# Reading an antibody interface with a Methylobacterium DUF2188 protein

The starting design is an antibody Fv modelled against a DUF2188 domain-containing protein from Methylobacterium, where it sits across the target's strands and an adjoining helix.

Target sequence, possibly one domain of the protein: MEASDLKDHPPFRVITFRDGQEVISEDVETEVAARTRFASAIDLCQSRDAAHSHRVELHSGGETIETWPQSGA

Starting design: VH: QVQLVQSGAEVKKPGSSVKVSCKASGYTTTYAYTNWVRQAPGQGLEYLGIIYHLYGTANYNEKFKGRVTITADKSTSTAYMELSSLRSEDTAVYYCARNELTLDYPDNESSVWGQGTMVTVSS VL: DVVMTQSPLSLPVTLGQPASISCRSSQSLLSSTGVNRLYWFQQRPGQSPRRLIYQASNRASGVPDRFSGSGSGTDFTLKISRVEAEDVGVYYCMQSERWSKTFGQGTKLEIK

The predicted pose of the binder on its target:
């Protein structure tokens, strides 16, 4: 049980999905490292022109705190 | 297919350092990671850390933090593990294991292993 | 650290008979996305480990279908439906739910 006033906290995880299926997942020790890995995962997807089929999520404490691509439908 | 070839066996004195190399050959990309694992004689496997080749970032098992350094050279597809302040209990076979990342299917963790490097620490 | 406990640690088996190896973790390995981050490796005598099963139940490429993995959360099983001579070796489970990966103690499979 996490306190309701907590900020971004471990565990941090960067997850890449293809068509809703997890294909890459990394448990990362610190928030700074996790945000770097989040950017790296996005770069990989962009280099493959994969925004139509792929999503990258940044998780903190088991909750999604950032997503790429951002919702725009 | 990727193959990993590690540097040869080493005999070291306590207090010194060792650097083990792990060269990937065959089809490789820079979008990969390499894990380092060791196995003391007659014992199980023990995790040391990981390096992600694209950005060169490494993470270490806290037990070895401060004594282990993991690096990579993208141009030669080679990863390195250096362990300092060696003790007799560091006597082990050291393995590298590399996985190529892909956007197409789930990561299967440590899909190719090197042959191992025996490091013996004795007076 | 996540503690991984295997049983049995020694497993003598008659050729052609089934074998079963248990792996228990001190924490759930089921991720928030529904993936069990549990892996099985085989180490034949004098060789490097090789991957058998990834994410609890998926056979790696080139692994015979007599090997299967099952389980979820904290309790996992590797089964060999009919043991062959080349199956001799030590089997390890490993978790990667945390970046500081940990292994079970190993189960030594021998032919009686």
């Amino acid at each position: 049980m996490e306190a309701s006033d907590l900020k971004d906290h471990p565990p941090f995880r960067v997850i890449t999905f293809r068509d809703g299926q997890e294909v890459i997942s990394e448990d990362v020790e610190t928030e700074v490292a996790a945000r770097t890995r989040f950017a790296s995962a996005i770069d990989l997807c962009q280099s493959r022109d994969a925004a139509h089929s792929h999503r990258v999520e940044l998780h903190s404490g088991g909750e999604t705190i950032e997503t790429w691509p951002q919702s725009g439908a | 297919q990727v193959q990993l070839v590690q540097s040869g066996a080493e005999v070291k004195k306590p207090g010194s350092s060792v650097k083990v190399s792990c060269k990937a050959s065959g089809y490789t990309t820079t979008y990969a990671y390499t894990n380092w694992v060791r196995q003391a004689p007659g014992q199980g496997l023990e995790y040391l850390g990981i390096i992600y080749h694209l950005y060169g970032t490494a993470n270490y098992n806290e037990k070895f933090k401060g004594r282990v350094t993991i690096t990579a050279d993208k141009s030669t597809s080679t990863a390195y593990m250096e362990l300092s302040s060696l003790r007799s209990e560091d006597t082990a076979v050291y393995y590298c294991a590399r996985n190529e990342l892909t956007l197409d299917y789930p990561d299967n963790e440590s899909s190719v292993w090197g042959q191992g490097t025996m490091v013996t620490v004795s007076s | 650290d996540v503690v991984m406990t295997q049983s049995p640690l020694s497993l003598p088996v008659t050729l052609g008979q089934p074998a079963s190896i248990s792996c228990r973790s001190s924490q759930s390995l089921l991720s928030s996305t529904g993936v069990n981050r549990l892996y099985w490796f085989q180490q034949r005598p004098g060789q490097s480990p090789r991957r058998l099963i990834y994410q609890a139940s998926n056979r790696a490429s080139g692994v015979p279908d007599r090997f299967s993995g099952s389980g979820s959360g904290t309790d996992f099983t590797l089964k060999i439906s009919r043991v062959e001579a080349e199956d001799v070796g030590v089997y390890y489970c490993m978790q990667s739910e945390r970046w500081s990966k940990t292994f079970g103690q190993g189960t030594k499979l021998e032919i009686k």

Binder residues are marked HC (heavy chain) or LC (light chain), and unmarked residues belong to the target. Numbering runs sequentially along each chain and follows no antibody scheme. Every structure here is computed, and every outcome is a prediction from the modelled interface, not a measurement.

On the helix side, HC Tyr31, HC Tyr52, HC Tyr55 and HC Thr57 cover Arg37, Ser40 and Leu44. CDR-H3 sets HC Leu101 against Ile24 and HC Leu103 among Leu44, Cys45, Arg48 and His54. Salt bridges join HC Lys65 to Glu29, LC Arg37 to Glu22, and LC Glu97 to Arg13.

Each mutant is made from the best design so far, called the template, and compared with it.

## 1. LC Glu97 to Arg

What happens when this CDR-L3 residue goes from negative to positive?

Result: The mutant scores far below the template and is dropped. LC Glu97 holds Arg13 through a salt bridge and a backbone hydrogen bond. The mutant cannot be placed reliably on the target, so its contacts are unknown, but trading attraction to Arg13 for repulsion is a likely cause.

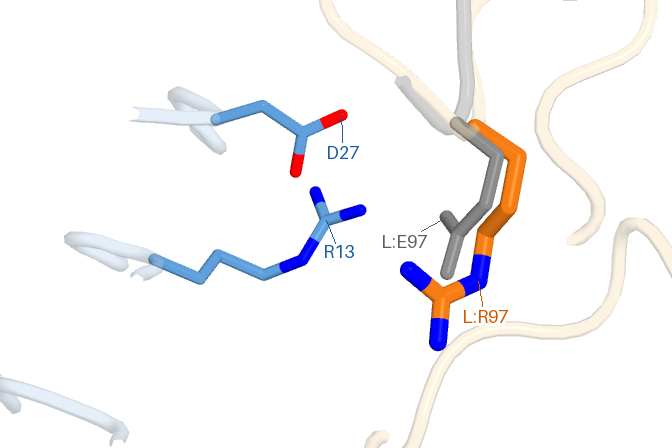
LC Glu97 to Arg beside Arg13 and Asp27, with the old side chain gray, the new one orange and target residues blue. Dashes in these pictures mark polar contacts in a single prediction; the text goes by what most predictions agree on, which may be fewer bonds.

## 2. LC Arg98 to Tyr

How does an aromatic ring compare with a long, charged side chain at the next CDR-L3 position?

Result: The modelled interface improves, and LC Tyr98 joins the template. The arginine only grazes Pro11 and Asp27, whereas the tyrosine rests against Asp8 and His9. Next door, LC Trp99 gains a backbone-to-backbone hydrogen bond with Asp8 and contact with His9, while HC Tyr55 picks up Arg37. The ring probably gives the target's N-terminal stretch a flat surface to settle on.

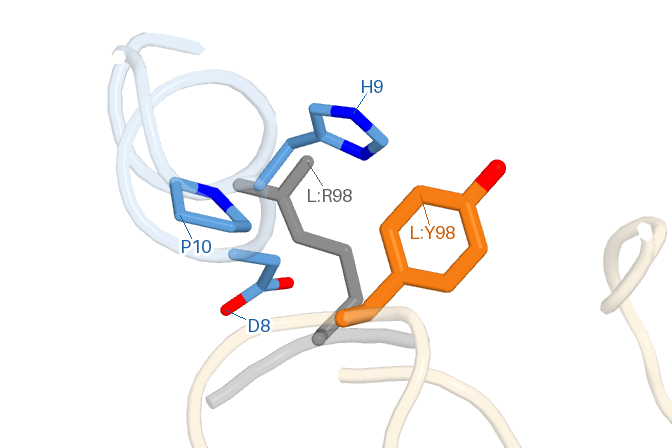
LC Arg98 to Tyr near Asp8, His9 and Pro10, with the old binder overlaid on the new pose.

## 3. LC Val35 to Tyr

What does tyrosine do in place of a compact valine in CDR-L1?

Result: It is predicted to weaken binding greatly, so valine stays. Both side chains lie against Glu22, and the ring finds no new partner. Elsewhere, HC Tyr55 and HC Thr57 let go of Arg37, and LC Tyr98 loses Asp8. The added bulk may nudge the binder out of position, though the local contact does not explain the drop.

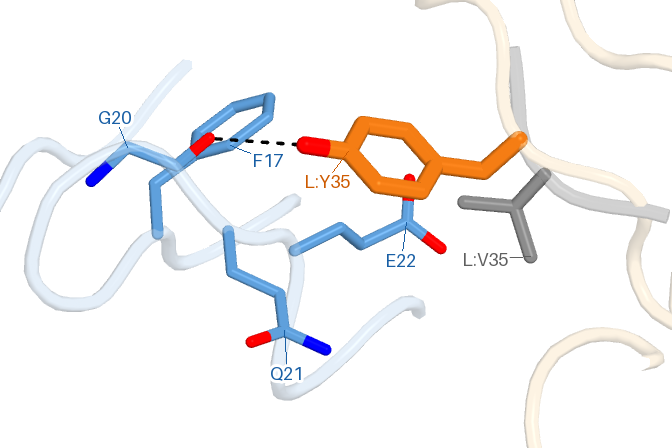
LC Val35 to Tyr with Phe17, Gly20, Gln21 and Glu22.

## 4. HC Leu101 to Asn and LC Glu97 to Ala

How does the design respond to an amide in CDR-H3 together with an alanine in CDR-L3?

Result: The modelled interface deteriorates sharply, and neither mutation is kept. LC Ala97 gives up the salt bridge and backbone hydrogen bond to Arg13, and both it and LC Trp99 lose His9. HC Asn101 still meets Ile24, although a polar amide is a less natural partner for that hydrocarbon side chain. The missing salt bridge fits mutant 1, but either mutation could contribute.

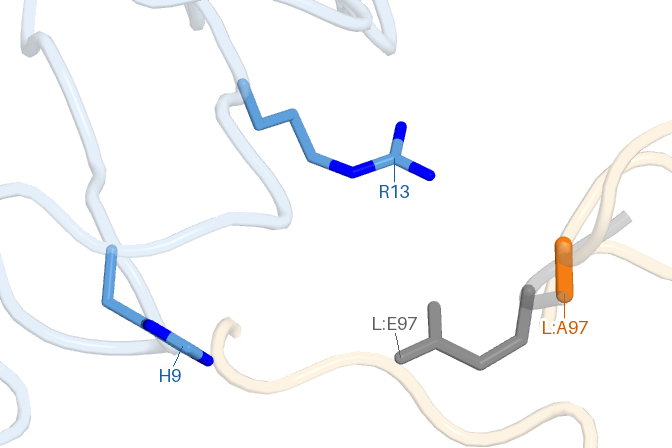
LC Glu97 to Ala with His9 and Arg13.

## 5. HC Asp107 to Lys

What follows from reversing a charge in CDR-H3?

Result: The mutation is predicted to be harmless but brings no gain, so the template is unchanged. HC Asp107 bonds to Val23 backbone to backbone. The lysine instead lies along Arg18, close to a like charge. HC Tyr31 gains Thr16 and HC Leu54 gains Leu44, while HC Leu103 loses its hydrogen bond to His54 and LC Trp99 loses His9. These changes may roughly cancel.

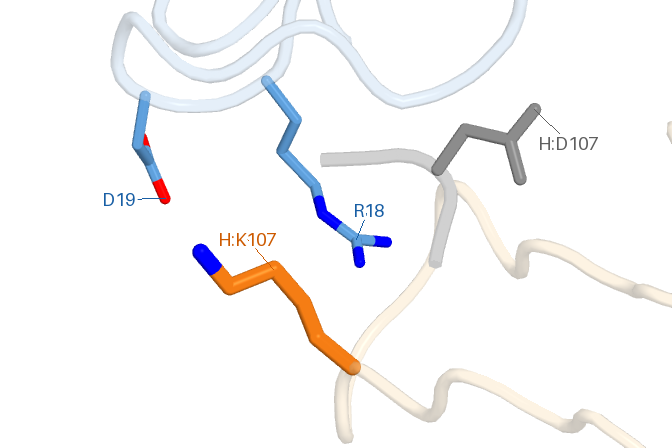
HC Asp107 to Lys near Arg18 and Asp19, with the old binder overlaid on the new pose.

## 6. HC Leu103 to Met and LC Arg37 to Asn

What comes of a more flexible hydrophobic residue in CDR-H3 and a shorter, neutral one in CDR-L1?

Result: The pair is predicted to be very harmful and is set aside. HC Met103 keeps the leucine's contacts and adds Ala50. LC Asn37, however, loses the salt bridge to Glu22 and the hydrogen bond to Ser25. The binder shifts, gaining contacts with Ser40 and Asp43 while shedding others with Ile24 and Arg37. Losing the arginine looks the likelier cause, though it is not tested alone.

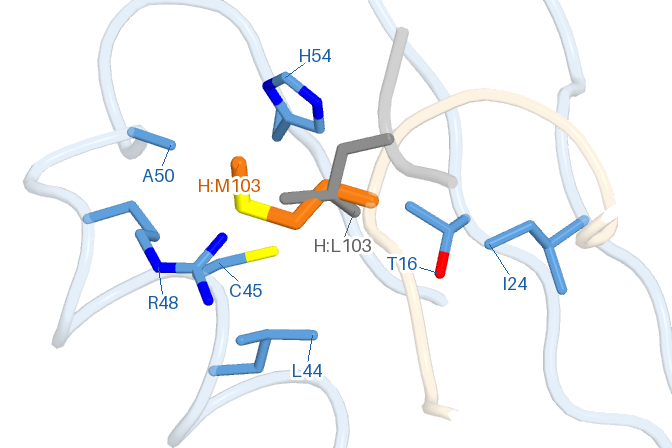
HC Leu103 to Met among target residues including Leu44, Cys45, Arg48, Ala50 and His54.

## 7. HC Tyr31 to Arg and LC Gln27 to Asn

What is the effect of a positive charge in CDR-H1 combined with a shorter amide in CDR-L1?

Result: Together they are predicted to strengthen binding, and both enter the template. LC Gln27 has no stable partner, whereas LC Asn27 forms a hydrogen bond to Asp5. HC Arg31 keeps contact with Leu44 but gives up the tyrosine's packing against Ile24 and Glu26 and its hydrogen bond to Glu26. The bond to Asp5 may help, as may extra positive charge facing an acidic target, but neither mutation can be credited alone.

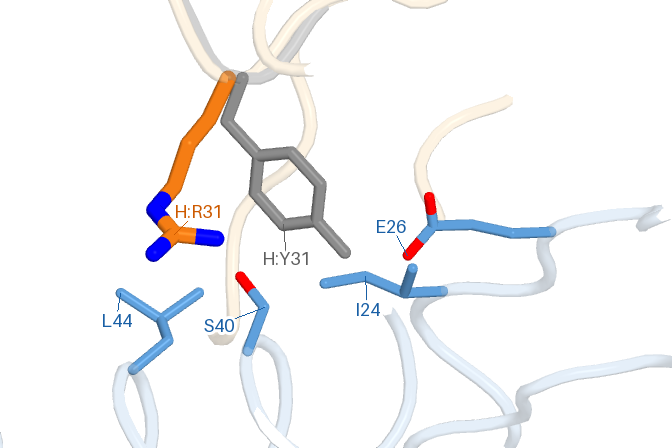
HC Tyr31 to Arg with Ile24, Glu26, Ser40 and Leu44.

## 8. LC Ser96 to Glu

How does an acid fare in place of a small CDR-L3 serine?

Result: Predicted binding falls steeply, and serine is retained. The serine only brushes Arg13 and Asp27, and the glutamate brushes Arg13 without forming a salt bridge. LC Glu97 loses its hold on His9, and HC Asp107 its backbone bond to Val23. A larger, charged residue may unsettle the loops, although its own contacts offer little explanation.

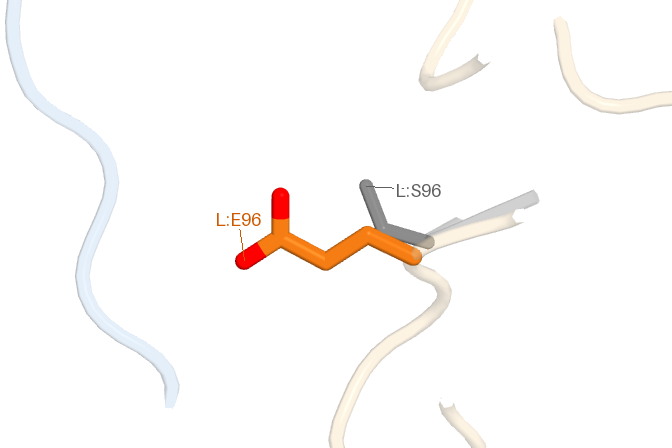
LC Ser96 to Glu, with no target residue near enough to be drawn.

## 9. LC Arg37 to Glu and LC Tyr98 to Phe

What if a CDR-L1 charge is reversed while a CDR-L3 ring loses its hydroxyl?

Result: This mutant ends up far below the template and is discarded. In the template, LC Arg37 bonds to Glu22 and Ser25 and lies against Arg13 despite their like charges, while LC Tyr98 covers Asp8 and His9. No dependable arrangement emerges for the mutant. Repulsion from Glu22 is plausible and fits mutant 6, but a role for the hydroxyl cannot be excluded.

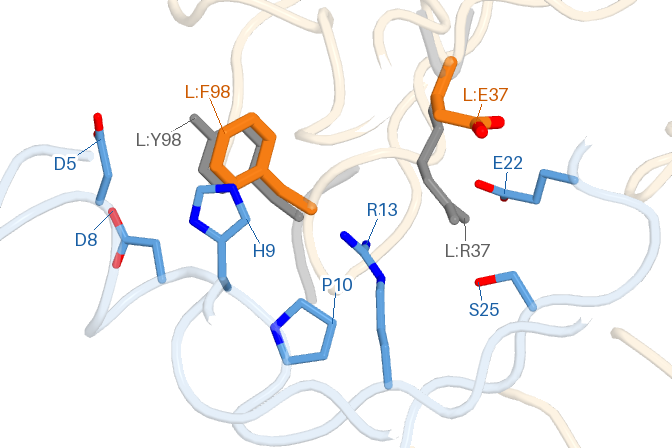
LC Arg37 to Glu and LC Tyr98 to Phe overlaid on the template's pose, with target residues including Asp8, His9, Arg13, Glu22 and Ser25.

## 10. LC Glu97 to His and LC Trp99 to Leu

How does CDR-L3 behave with histidine for its acid and leucine for its tryptophan?

Result: The modelled interface deteriorates badly, so the template stands. LC His97 keeps the backbone hydrogen bond to Arg13 but loses the salt bridge and His9. LC Trp99 spreads over His9, Pro10, Pro11, Asp27, Val28 and Glu29 and has a backbone bond to Asp8, whereas leucine retains only Glu29. LC Tyr98 also parts from Asp8 and His9. Both the lost charge and the lost ring surface probably matter.

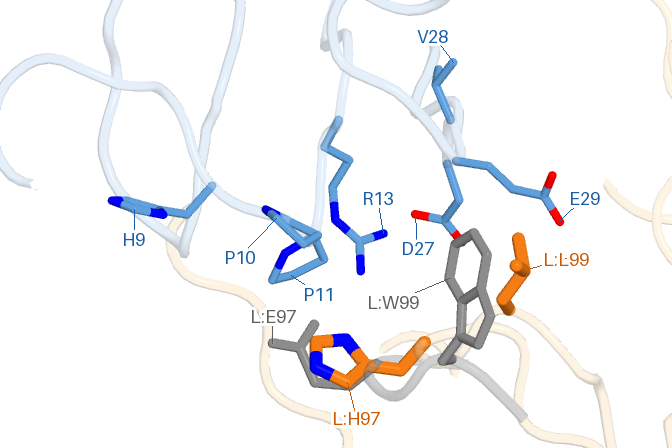
LC Glu97 to His and LC Trp99 to Leu with His9, Pro10, Pro11, Arg13, Asp27, Val28 and Glu29.

## 11. HC Leu103 to Ile

Does the branching of this CDR-H3 side chain matter?

Result: The mutant scores level with the template, which keeps its leucine. Isoleucine touches the same Leu44, Cys45, Arg48 and His54 and preserves the backbone hydrogen bond to His54. This patch seems to accept either shape of medium-sized hydrophobic side chain.

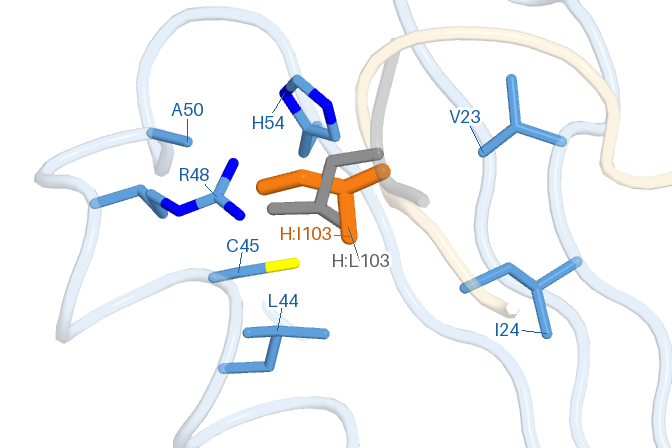
HC Leu103 to Ile among target residues including Leu44, Cys45, Arg48 and His54.

## 12. HC Asp104 to Asn

What changes when a CDR-H3 acid becomes its neutral amide?

Result: Predicted binding is about the same, and the mutation is not carried forward. Either residue makes a backbone hydrogen bond to Arg18, which suggests that the charge is dispensable here. A new contact between LC Ser32 and Gly62 brings no evident advantage.

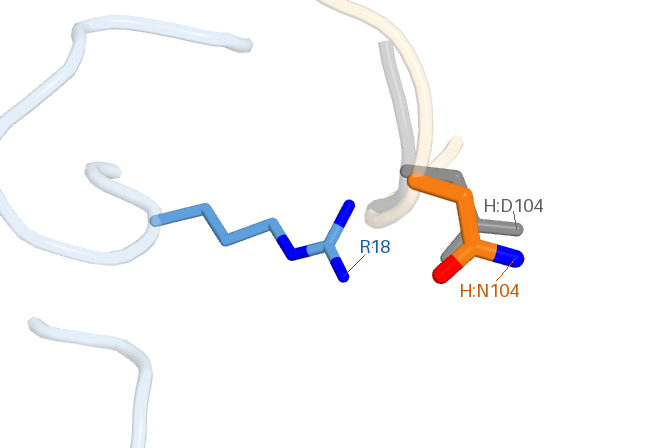
HC Asp104 to Asn beside Arg18.

## 13. HC Leu103 to Phe and LC Trp99 to His

What happens when CDR-H3 gains a ring and CDR-L3 takes a smaller one?

Result: The combination is predicted to weaken binding severely and is dropped. HC Phe103 keeps the leucine's contacts and adds Ala50. LC His99 preserves the backbone bond to Asp8 but none of the tryptophan's packing. Elsewhere, contacts with Asp5 and Gly62 appear, while HC Arg31 leaves Leu44 and hydrogen bonds to Glu22 and Val23 break. As in mutant 10, losing tryptophan is a likely cause, though crowding by phenylalanine is also possible.

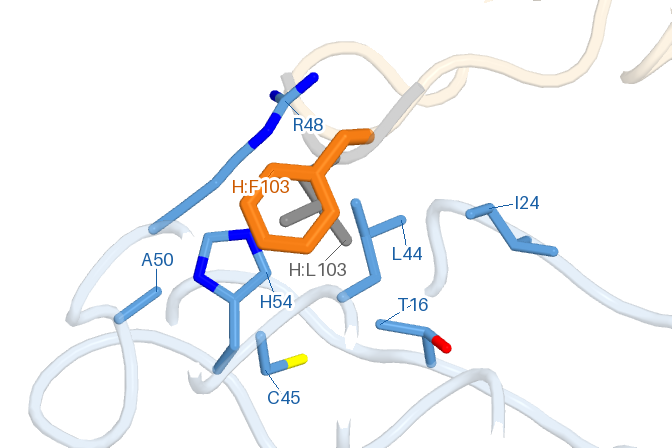
HC Leu103 to Phe among target residues including Leu44, Cys45, Arg48, Ala50 and His54.

## 14. HC Pro106 to Val and LC Thr33 to Leu

How do branched hydrophobic residues perform in place of a CDR-H3 proline and a CDR-L1 threonine?

Result: The mutant scores far below the template, and both original residues stay. HC Pro106 rests on Gln21, while LC Thr33 meets Ile15 and Phe17 and forms a hydrogen bond to Glu22. The mutant's placement is too uncertain to read contacts from. Leucine lacks threonine's hydroxyl and valine lacks proline's backbone restraint, so either could be responsible.

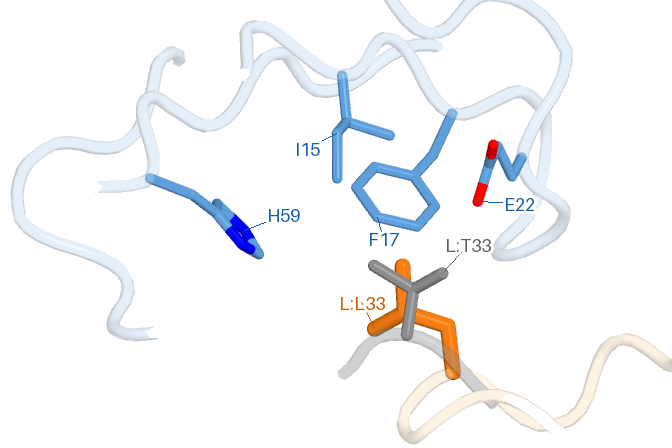
LC Thr33 to Leu with Ile15, Phe17, Glu22 and His59.

## 15. HC Tyr105 to Val

What does exchanging a CDR-H3 aromatic for a small, branched residue do?

Result: The mutation is predicted to be neutral and is not adopted. Both residues merely skim Val23, so the ring apparently contributes little at the interface. HC Pro106 gains contact with Val23 without a clear benefit.

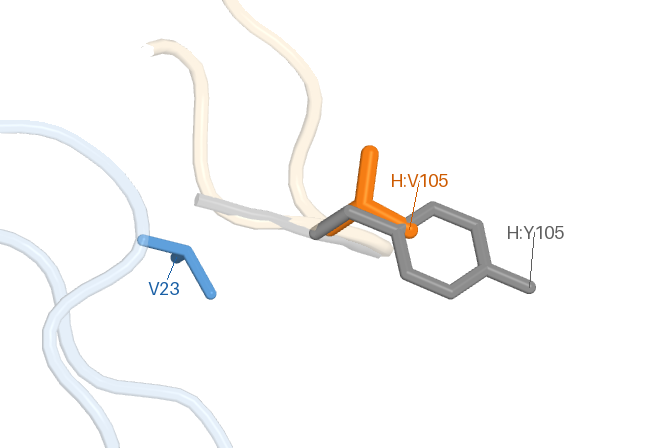
HC Tyr105 to Val beside Val23.

## The resulting design and what the target wants

The best design overall is mutant 7, which carries LC Arg98 to Tyr, HC Tyr31 to Arg and LC Gln27 to Asn. It scores far above the start, and its interface is modelled with moderate confidence.

Final design: VH: QVQLVQSGAEVKKPGSSVKVSCKASGYTTTRAYTNWVRQAPGQGLEYLGIIYHLYGTANYNEKFKGRVTITADKSTSTAYMELSSLRSEDTAVYYCARNELTLDYPDNESSVWGQGTMVTVSS VL: DVVMTQSPLSLPVTLGQPASISCRSSNSLLSSTGVNRLYWFQQRPGQSPRRLIYQASNRASGVPDRFSGSGSGTDFTLKISRVEAEDVGVYYCMQSEYWSKTFGQGTKLEIK

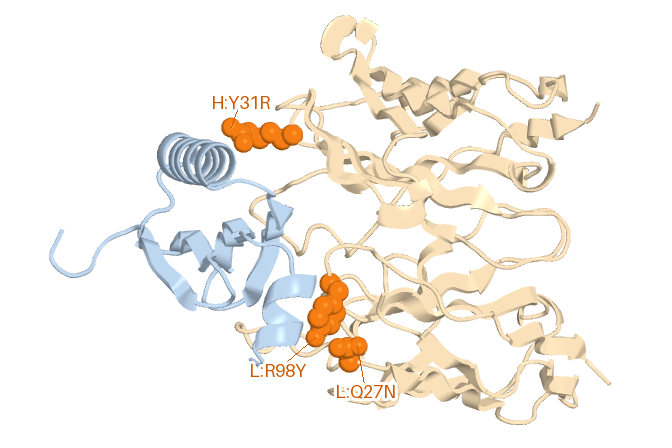
The whole final complex, with the target pale blue, the binder pale orange and side chains that differ from the start as orange spheres.

The predictions favor a light chain that matches the target's strand charges, with an acid at LC 97 for Arg13 and an arginine at LC 37 for Glu22 and Ser25. They also favor broad aromatic surfaces: tyrosine at LC 98 against Asp8 and His9, and tryptophan at LC 99 reaching from the His9 loop to Glu29. The evidence for LC Arg37 and LC Trp99 comes from paired mutations, as does the case for HC Arg31 with LC Asn27 and for keeping LC Thr33 with HC Pro106.

On the heavy chain, leucine or isoleucine at HC 103 suits the patch around Leu44 and His54. HC Tyr52, HC Tyr55 and HC Thr57 engage the target's Arg37 in the model, though none is varied. HC 104, HC 105 and HC 107, whose contacts are slight or involve backbone, each tolerate the substitution tried.

The predictions argue against removing or reversing the light chain's paired charges, shrinking LC Trp99, or placing a bulky ring at LC 35 or glutamate at LC 96, where small side chains fare much better.